The starting design is a 70-residue minibinder that lays two helices against its target, cytidine deaminase. The structures and changes in binding described here are all predictions, not measurements.

Target sequence: MKELAGKIKLTEKEISDYIDEANETLDRAYVPYSKFPVAALLIDQNGKKFKGVNVENASYGVGICAERNVIPTAVTEGMKKIKLLVVTGGTPEPISPCGACRQFISEFSDKDTVIILTNRDKKYKIWSIDELLPYSFGPEDL

Starting design: NKKKKLRLIRKLLKNLRQDIREGKEGLRYINGLYEKGEIDFEAYLYRTFYVIKSVKEFYEIVKKLIKKIL

The two are predicted to dock like this:
């Protein structure tokens, strides 16, 4: 049992199962140009699950990453806070979201939000939002 | 108030430096894959430009935030 994102704990089995679920989604990514699939699994404050994949475009500036796919979908369905976000990809080490995606994630995160960064081999890192984006700019800074 | 603003700006710049560092590491990795023949030239270009665009996007975000603080 690991202590994650403050005082909420996940068992090793729960972590492994969530990673498996995220990795099962990878093949649904639309990545004909990069061949670099990314998938995300999101669990909201009520335990509702959402999945997203990256979707490329021939004009690469138009594509959308997995995180920016799944979060708006969850918001549409009533998400207020991310309880758990799992991000996986076809990398040899756990995938790392870009800074813009980290800022986007932070908007819907709090101290209890758990972020699992992983890959096809199920190597993983578990971070809080403060570890992912140490000095996020949020609504309370306005 | 001025002291608090400066601390926040320094923190935002730390986040930007980390994003740039990770972008550089990503570019080195992508180049390595291409040199080893593990991805073709189309994938190499697409991934490379995606990383550059991602770093540029976060730079613009941080720049706007700093302007609001000032």
């Amino acid at each position: 049992m690991k202590e994650l994102a403050g005082k909420i704990k996940l068992t090793e089995k729960e972590i492994s199962d969530y990673i498996d679920e995220a990795n099962e989604t990878l093949d649904r990514a639309y990545v004909p140009y990069s061949k670099f699939p990314v998938a995300a699994l999101l669990i909201d404050q009520n335990g509702k699950k959402f999945k997203g994949v990256n979707v490329e475009n021939a004009s690469y500036g138009v594509g959308i990453c997995a995180e920016r796919n799944v979060i708006p979908t969850a918001v549409t369905e009533g998400m207020k806070k991310i309880k758990l976000l799992v991000v996986t990809g076809g990398t040899p080490e756990p995938i790392s979201p870009c800074g813009a995606c980290r800022q986007f994630i932070s908007e819907f995160s709090d101290k209890d939000t758990v972020i699992i960064l992983t890959n096809r081999d199920k190597k993983y890192k578990i971070w809080s939002i403060d570890e992912l984006l140490p000095y996020s700019f949020g609504p309370e800074d306005l | 108030n001025k002291k608090k603003k400066l601390r926040l700006i320094r923190k935002l710049l730390k986040n930007l430096r980390q994003d740039i560092r990770e972008g550089k590491e990503g570019l080195r990795y992508i180049n390595g894959l291409y040199e080893k023949g593990e991805i073709d030239f189309e994938a190499y270009l697409y991934r490379t430009f995606y990383v550059i665009k991602s770093v540029k996007e976060f730079y613009e975000i941080v720049k706007k935030l700093i302007k609001k603080i000032l």

The binder's first helix runs along target Leu133, Tyr135 and Phe137, and its Glu22 forms a salt bridge with target Arg102. The second stretches from target Tyr33, Ser34 and Tyr60, past Gly99 and Ala100, to Phe137. Each step changes the best design so far and is compared with it.

Problem: K11S+Y46V+K64E. Binder Lys11 touches target Tyr135, Tyr46 rests against target Tyr33, Ser34, Glu56 and Tyr60 and hydrogen-bonds to the Asn57 backbone, and Lys64 has no steady partner. What happens?

Solution: Predicted affinity is higher, and all three changes are kept. Ser11 adds a hydrogen bond to the target's Pro134 backbone, Val46 retains target Tyr33, Ser34 and Tyr60, and Glu64 stays unengaged. Smaller side chains may let the helices settle better, though no single change can be credited.

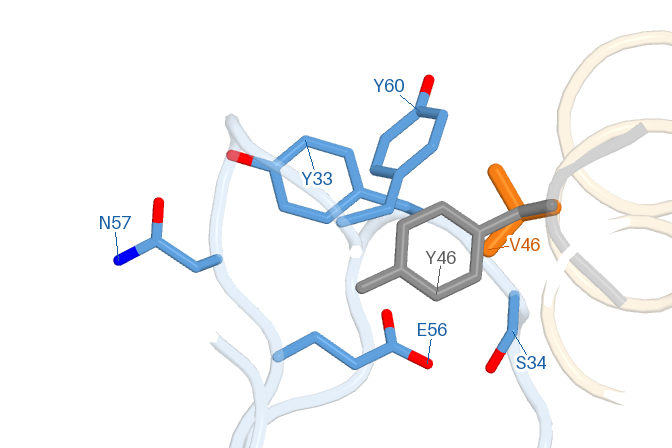
Y46V, with the old side chain gray, the new one orange, and target Tyr33, Ser34, Glu56, Asn57 and Tyr60 blue. These views use one predicted model apiece and draw its polar contacts as dashes; the text counts only contacts that most of the models share.

Problem: A43D+Y50R. Binder Ala43 touches target Ser34, while Tyr50 meets target Ser34, Glu56 and Tyr60. How do charges fare here?

Solution: The pair scores far below the best design so far and is dropped. The binder cannot be placed with confidence, so burial of the charges is only a possible explanation.

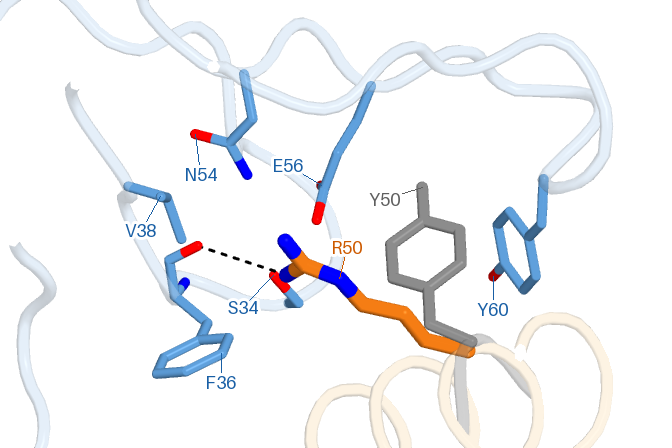
Y50R near target Ser34, Glu56 and Tyr60.

Problem: F49Y. Binder Phe49 lies against target Tyr60 and Gly61. What does a hydroxyl do?

Solution: It is predicted to be neutral, so phenylalanine stays. Tyr49 keeps both contacts and hydrogen-bonds to the target's Gly61 backbone, while binder Lys4 loses a salt bridge to target Asp141. The shared ring probably does the work.

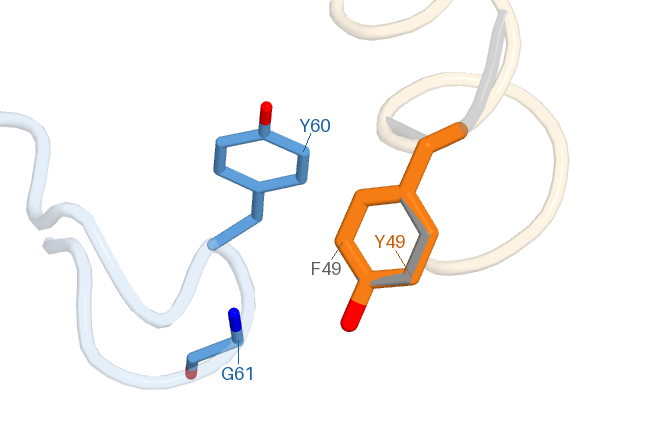
F49Y beside target Tyr60 and Gly61.

Problem: F49P+F58P. Binder Phe49 covers target Tyr60 and Gly61, and Phe58 covers target Gly99. What follows with prolines?

Solution: They are predicted to impair binding severely and are discarded. No reliable bound arrangement emerges. Proline lacks a backbone amide hydrogen and probably disrupts the second helix.

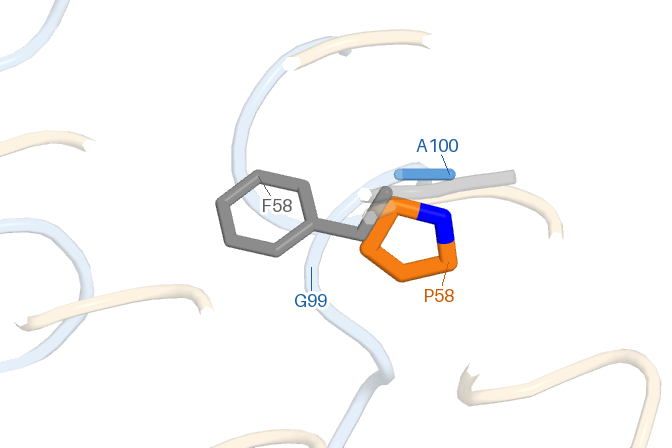
F58P near target Gly99 and Ala100.

Problem: R47W. Binder Arg47 hydrogen-bonds to the backbone of target Ser34 and Lys35 and leans on Ser34 and Phe36. How does tryptophan compare?

Solution: It underperforms in silico and is not kept. Trp47 preserves the packing and the bond to target Ser34, but not the bond to Lys35. Arginine's multiple donors likely suit this loop better.

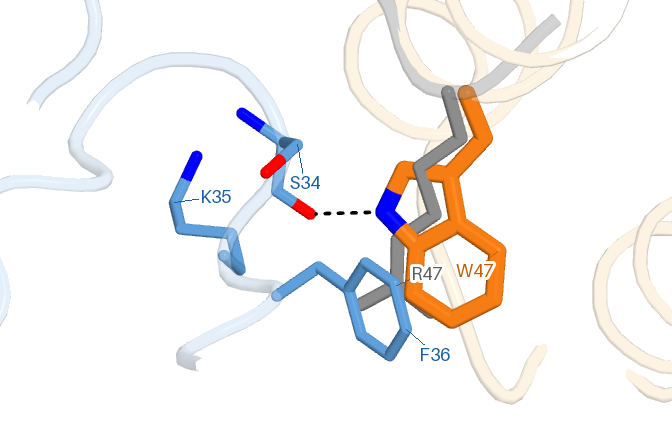
R47W beside target Ser34, Lys35 and Phe36.

Problem: R47V replaces the same binder arginine, with its bonds to target Ser34 and Lys35. What is the result?

Solution: Predicted affinity is lower, so arginine remains. Val47 touches target Ser34 and Phe36 but makes neither hydrogen bond, suggesting that packing alone is insufficient.

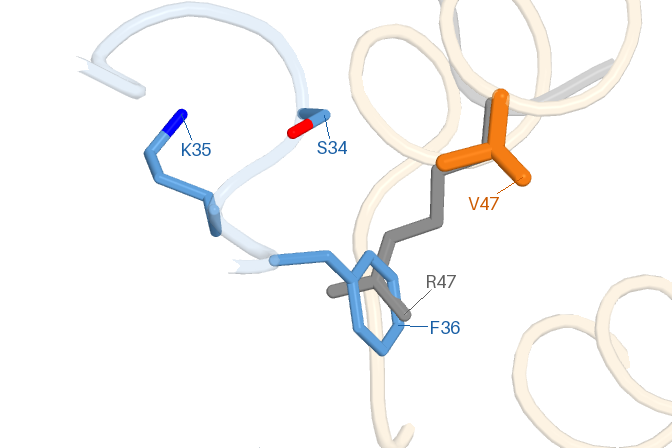
R47V beside target Ser34, Lys35 and Phe36.

Problem: Y29M+V46T+F49A. Binder Tyr29 touches target Pro92, Val46 meets target Tyr33, Ser34 and Tyr60, and Phe49 meets target Tyr60 and Gly61. How does the trio fare?

Solution: It is predicted to be deleterious and is set aside. Thr46 gains a hydrogen bond to target Tyr60, but Met29 only grazes Pro92 and Ala49 loses Gly61. Removing two rings may cost more than the bond repays.

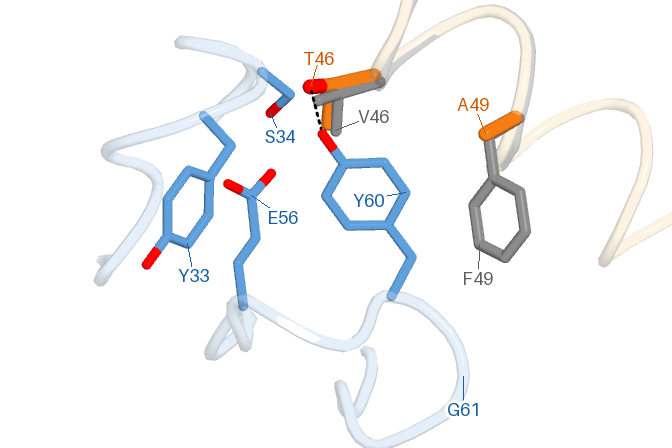
V46T+F49A near target Tyr33, Ser34, Tyr60 and Gly61.

Problem: F58V. Binder Phe58 rests on target Gly99. What does a smaller hydrophobic side chain do?

Solution: Valine scores below phenylalanine, which stays. Val58 still touches target Gly99, but the first helix's contacts shift, and binder Ser11 loses its bond to target Pro134. A flat ring may cover the exposed glycine backbone better.

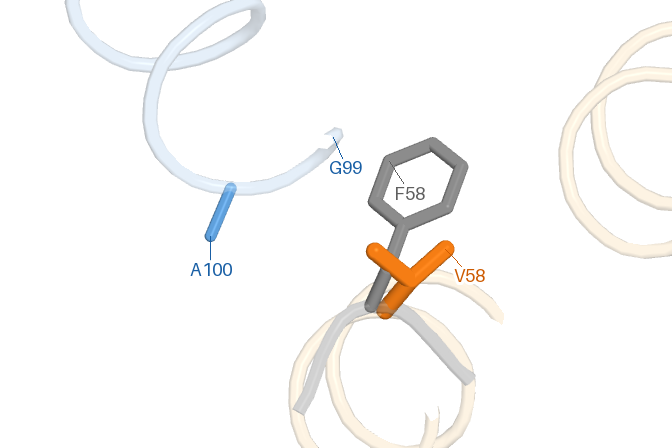
F58V near target Gly99 and Ala100.

Problem: R7K+F58W. Binder Arg7 touches target Tyr135, and Phe58 touches target Gly99. What happens with lysine and a larger ring?

Solution: The pair is predicted to impair binding and is dropped. Lys7 retains target Tyr135, and Trp58 adds target Ala100 and Gln103. However, binder Phe49 loses target Gly61 and Ser54 loses target Cys98, so the bulk may displace the helix.

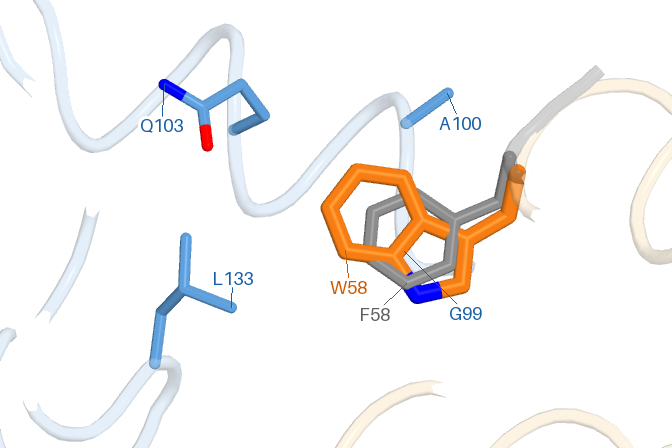
F58W near target Gly99, Ala100 and Gln103.

Problem: L8H. Binder Leu8 now sits against target Asp141. How does histidine compare?

Solution: It outperforms leucine in silico and is carried forward. His8 touches target Tyr135 and Phe137 as well as Asp141, although the salt bridge from binder Lys4 goes. A polar ring plausibly suits this mixed aromatic and acidic patch.

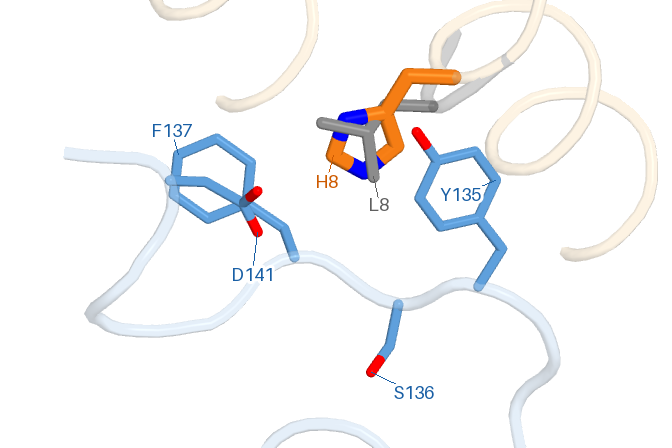
L8H among target Tyr135, Ser136, Phe137 and Asp141.

Problem: L45E+L65S. Binder Leu45 has no steady partner, and Leu65 touches target Phe137. What do polar replacements do?

Solution: Together they are predicted to improve binding, and both are kept. Glu45 just brushes target Tyr60, and Ser65 retains Phe137. Binder His8 loses Phe137, but Leu12 gains target Ser136 and Phe137, and Lys68 reaches target Leu142. Serine may make room for this loop, though its effect is not isolated.

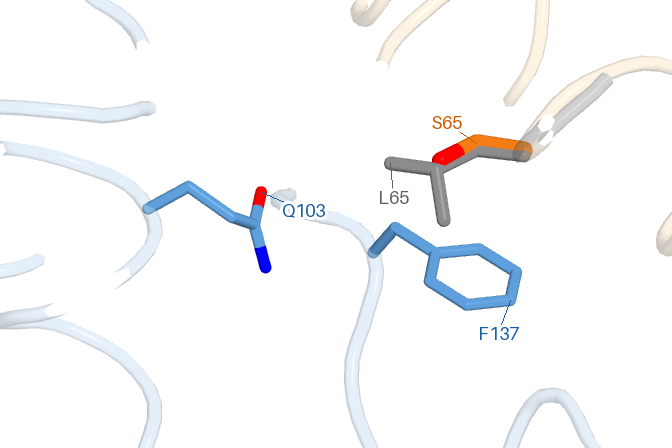
L65S near target Gln103 and Phe137.

Problem: E25K. Binder Glu25 makes no lasting target contact. What does reversing its charge do?

Solution: Predicted affinity is essentially unchanged, and glutamate stays. Lys25 also finds no partner. Binder Glu22 loses its links to target Ser96 and Arg102, which suggests they are dispensable.

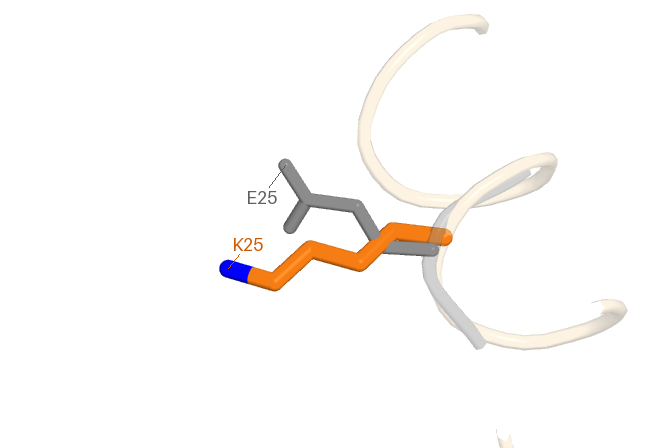
E25K, with no target residue close enough to draw.

Problem: H8L+S11K+F49R. Binder His8 now hydrogen-bonds to the backbone of target Tyr135 and Ser136, Ser11 to that of Pro134, and Phe49 covers target Tyr60 and Gly61. What is the outcome?

Solution: The combination is predicted to be strongly deleterious and is discarded. Leu8 touches only target Asp141, Lys11 only Tyr135 and Arg49 only Tyr60. The lost backbone bonds probably contribute, but the three effects cannot be separated.

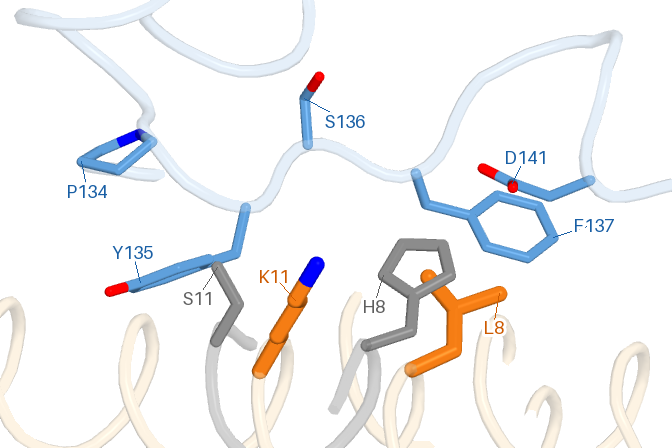
H8L+S11K along target Pro134, Tyr135, Ser136 and Asp141.

Problem: E22Q. Binder Glu22 hydrogen-bonds to target Ser96 and forms a salt bridge with Arg102. Does its charge matter?

Solution: Glutamine scores level with glutamate and is not adopted. Gln22 hydrogen-bonds to target Ser96, Arg102 and the Pro97 backbone, apparently making up for the salt bridge.

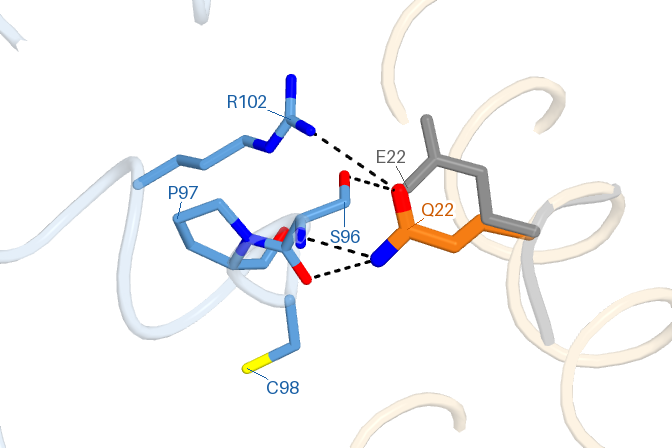
E22Q near target Ser96, Pro97 and Arg102.

Problem: S11K+V46Y+S65L. Binder Ser11 bonds to target Pro134, Val46 meets target Tyr33, Ser34 and Tyr60, and Ser65 touches target Phe137. How do the original residues fare?

Solution: Predicted affinity is much lower, so none returns. Tyr46 adds target Glu56 and Leu65 keeps Phe137, but Lys11 loses the Pro134 bond, and binder His8 loses both backbone bonds. Larger side chains may hold the target loop away.

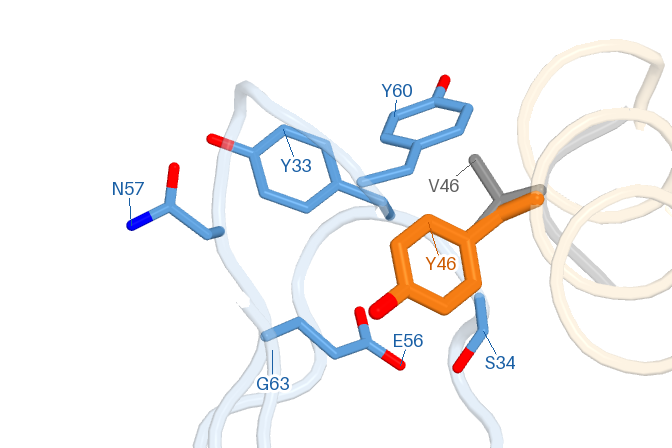
V46Y near target Tyr33, Ser34, Glu56 and Tyr60.

Problem: F58P. Binder Phe58 lies on target Gly99. What does this proline do alone?

Solution: It underperforms badly in silico and is dropped. Pro58 touches target Gly99 and Ala100, but binder Lys53 loses target Gly61 and Leu12 loses target Ser136. Helix distortion and the missing ring are both plausible causes.

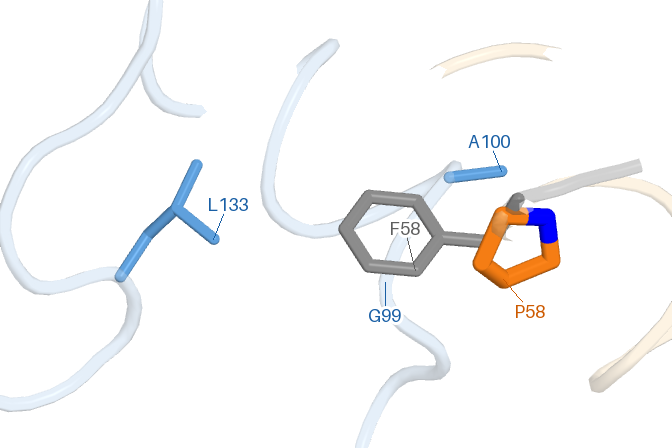
F58P near target Gly99, Ala100 and Leu133.

Problem: F49W+F58M. Binder Phe49 meets target Tyr60 and Gly61, and Phe58 meets target Gly99. How do other large hydrophobic residues compare?

Solution: They score far below the phenylalanines, which remain. Both keep their partners, so local contacts do not explain the drop. Binder His8 and Ser11 lose bonds to target Tyr135 and Pro134, hinting at a shifted fit.

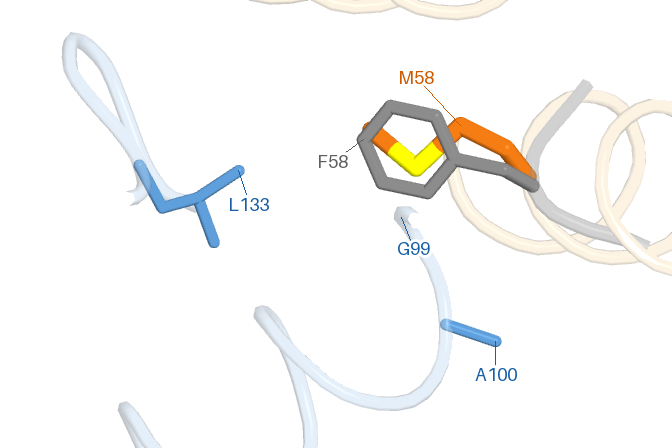
F58M near target Gly99, Ala100 and Leu133.

Problem: H8L+V46Y. Binder His8 bonds to the backbone of target Tyr135 and Ser136, and Val46 touches target Tyr33, Ser34 and Tyr60. What results?

Solution: The pair is predicted to impair binding and is not kept. Leu8 touches target Phe137 and Asp141 without hydrogen bonds, and Tyr46 adds Glu56, while binder Arg47 loses its bond to target Lys35. Losing histidine probably contributes, given its earlier advantage alone.

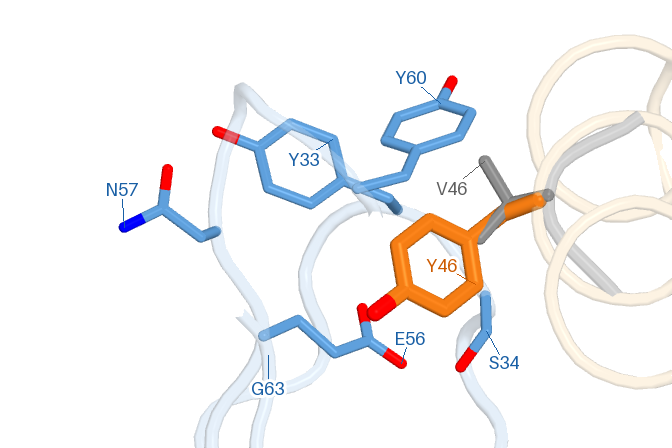
V46Y beside target Tyr33, Ser34, Glu56 and Tyr60.

The best design overall carries L8H+K11S+L45E+Y46V+K64E+L65S. It far outperforms the starting design in silico, and its interface is predicted with confidence.

Final design: NKKKKLRHIRSLLKNLRQDIREGKEGLRYINGLYEKGEIDFEAYEVRTFYVIKSVKEFYEIVKESIKKIL

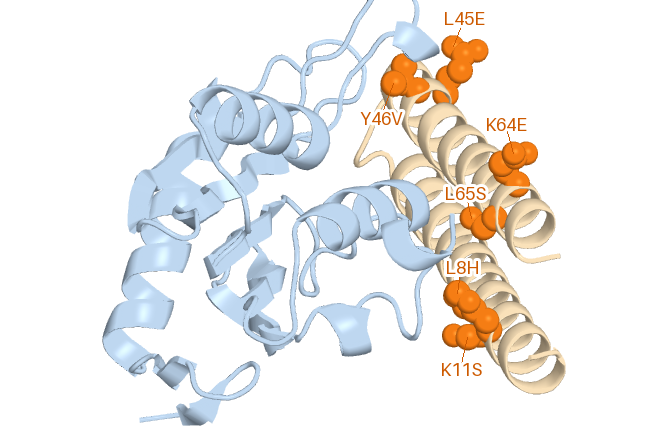
The final complex, with the target pale blue, the binder pale orange and the changed side chains as orange spheres.

The predictions favor a binder that hydrogen-bonds to the backbone of two target loops: His8 and Ser11 along target Pro134 to Ser136, and Arg47 at target Ser34 and Lys35. They favor phenylalanine at binder position 58 over target Gly99, and phenylalanine or tyrosine at 49 against target Tyr60 and Gly61. Small residues at binder positions 11, 46 and 65 are preferred, though only combined changes support this. Position 22 accepts glutamate or glutamine, and 25 either charge. The predictions argue against proline in the second helix, hydrophobic replacements for Arg47, charges introduced together at 43 and 50, and adding bulk merely to touch more of the target.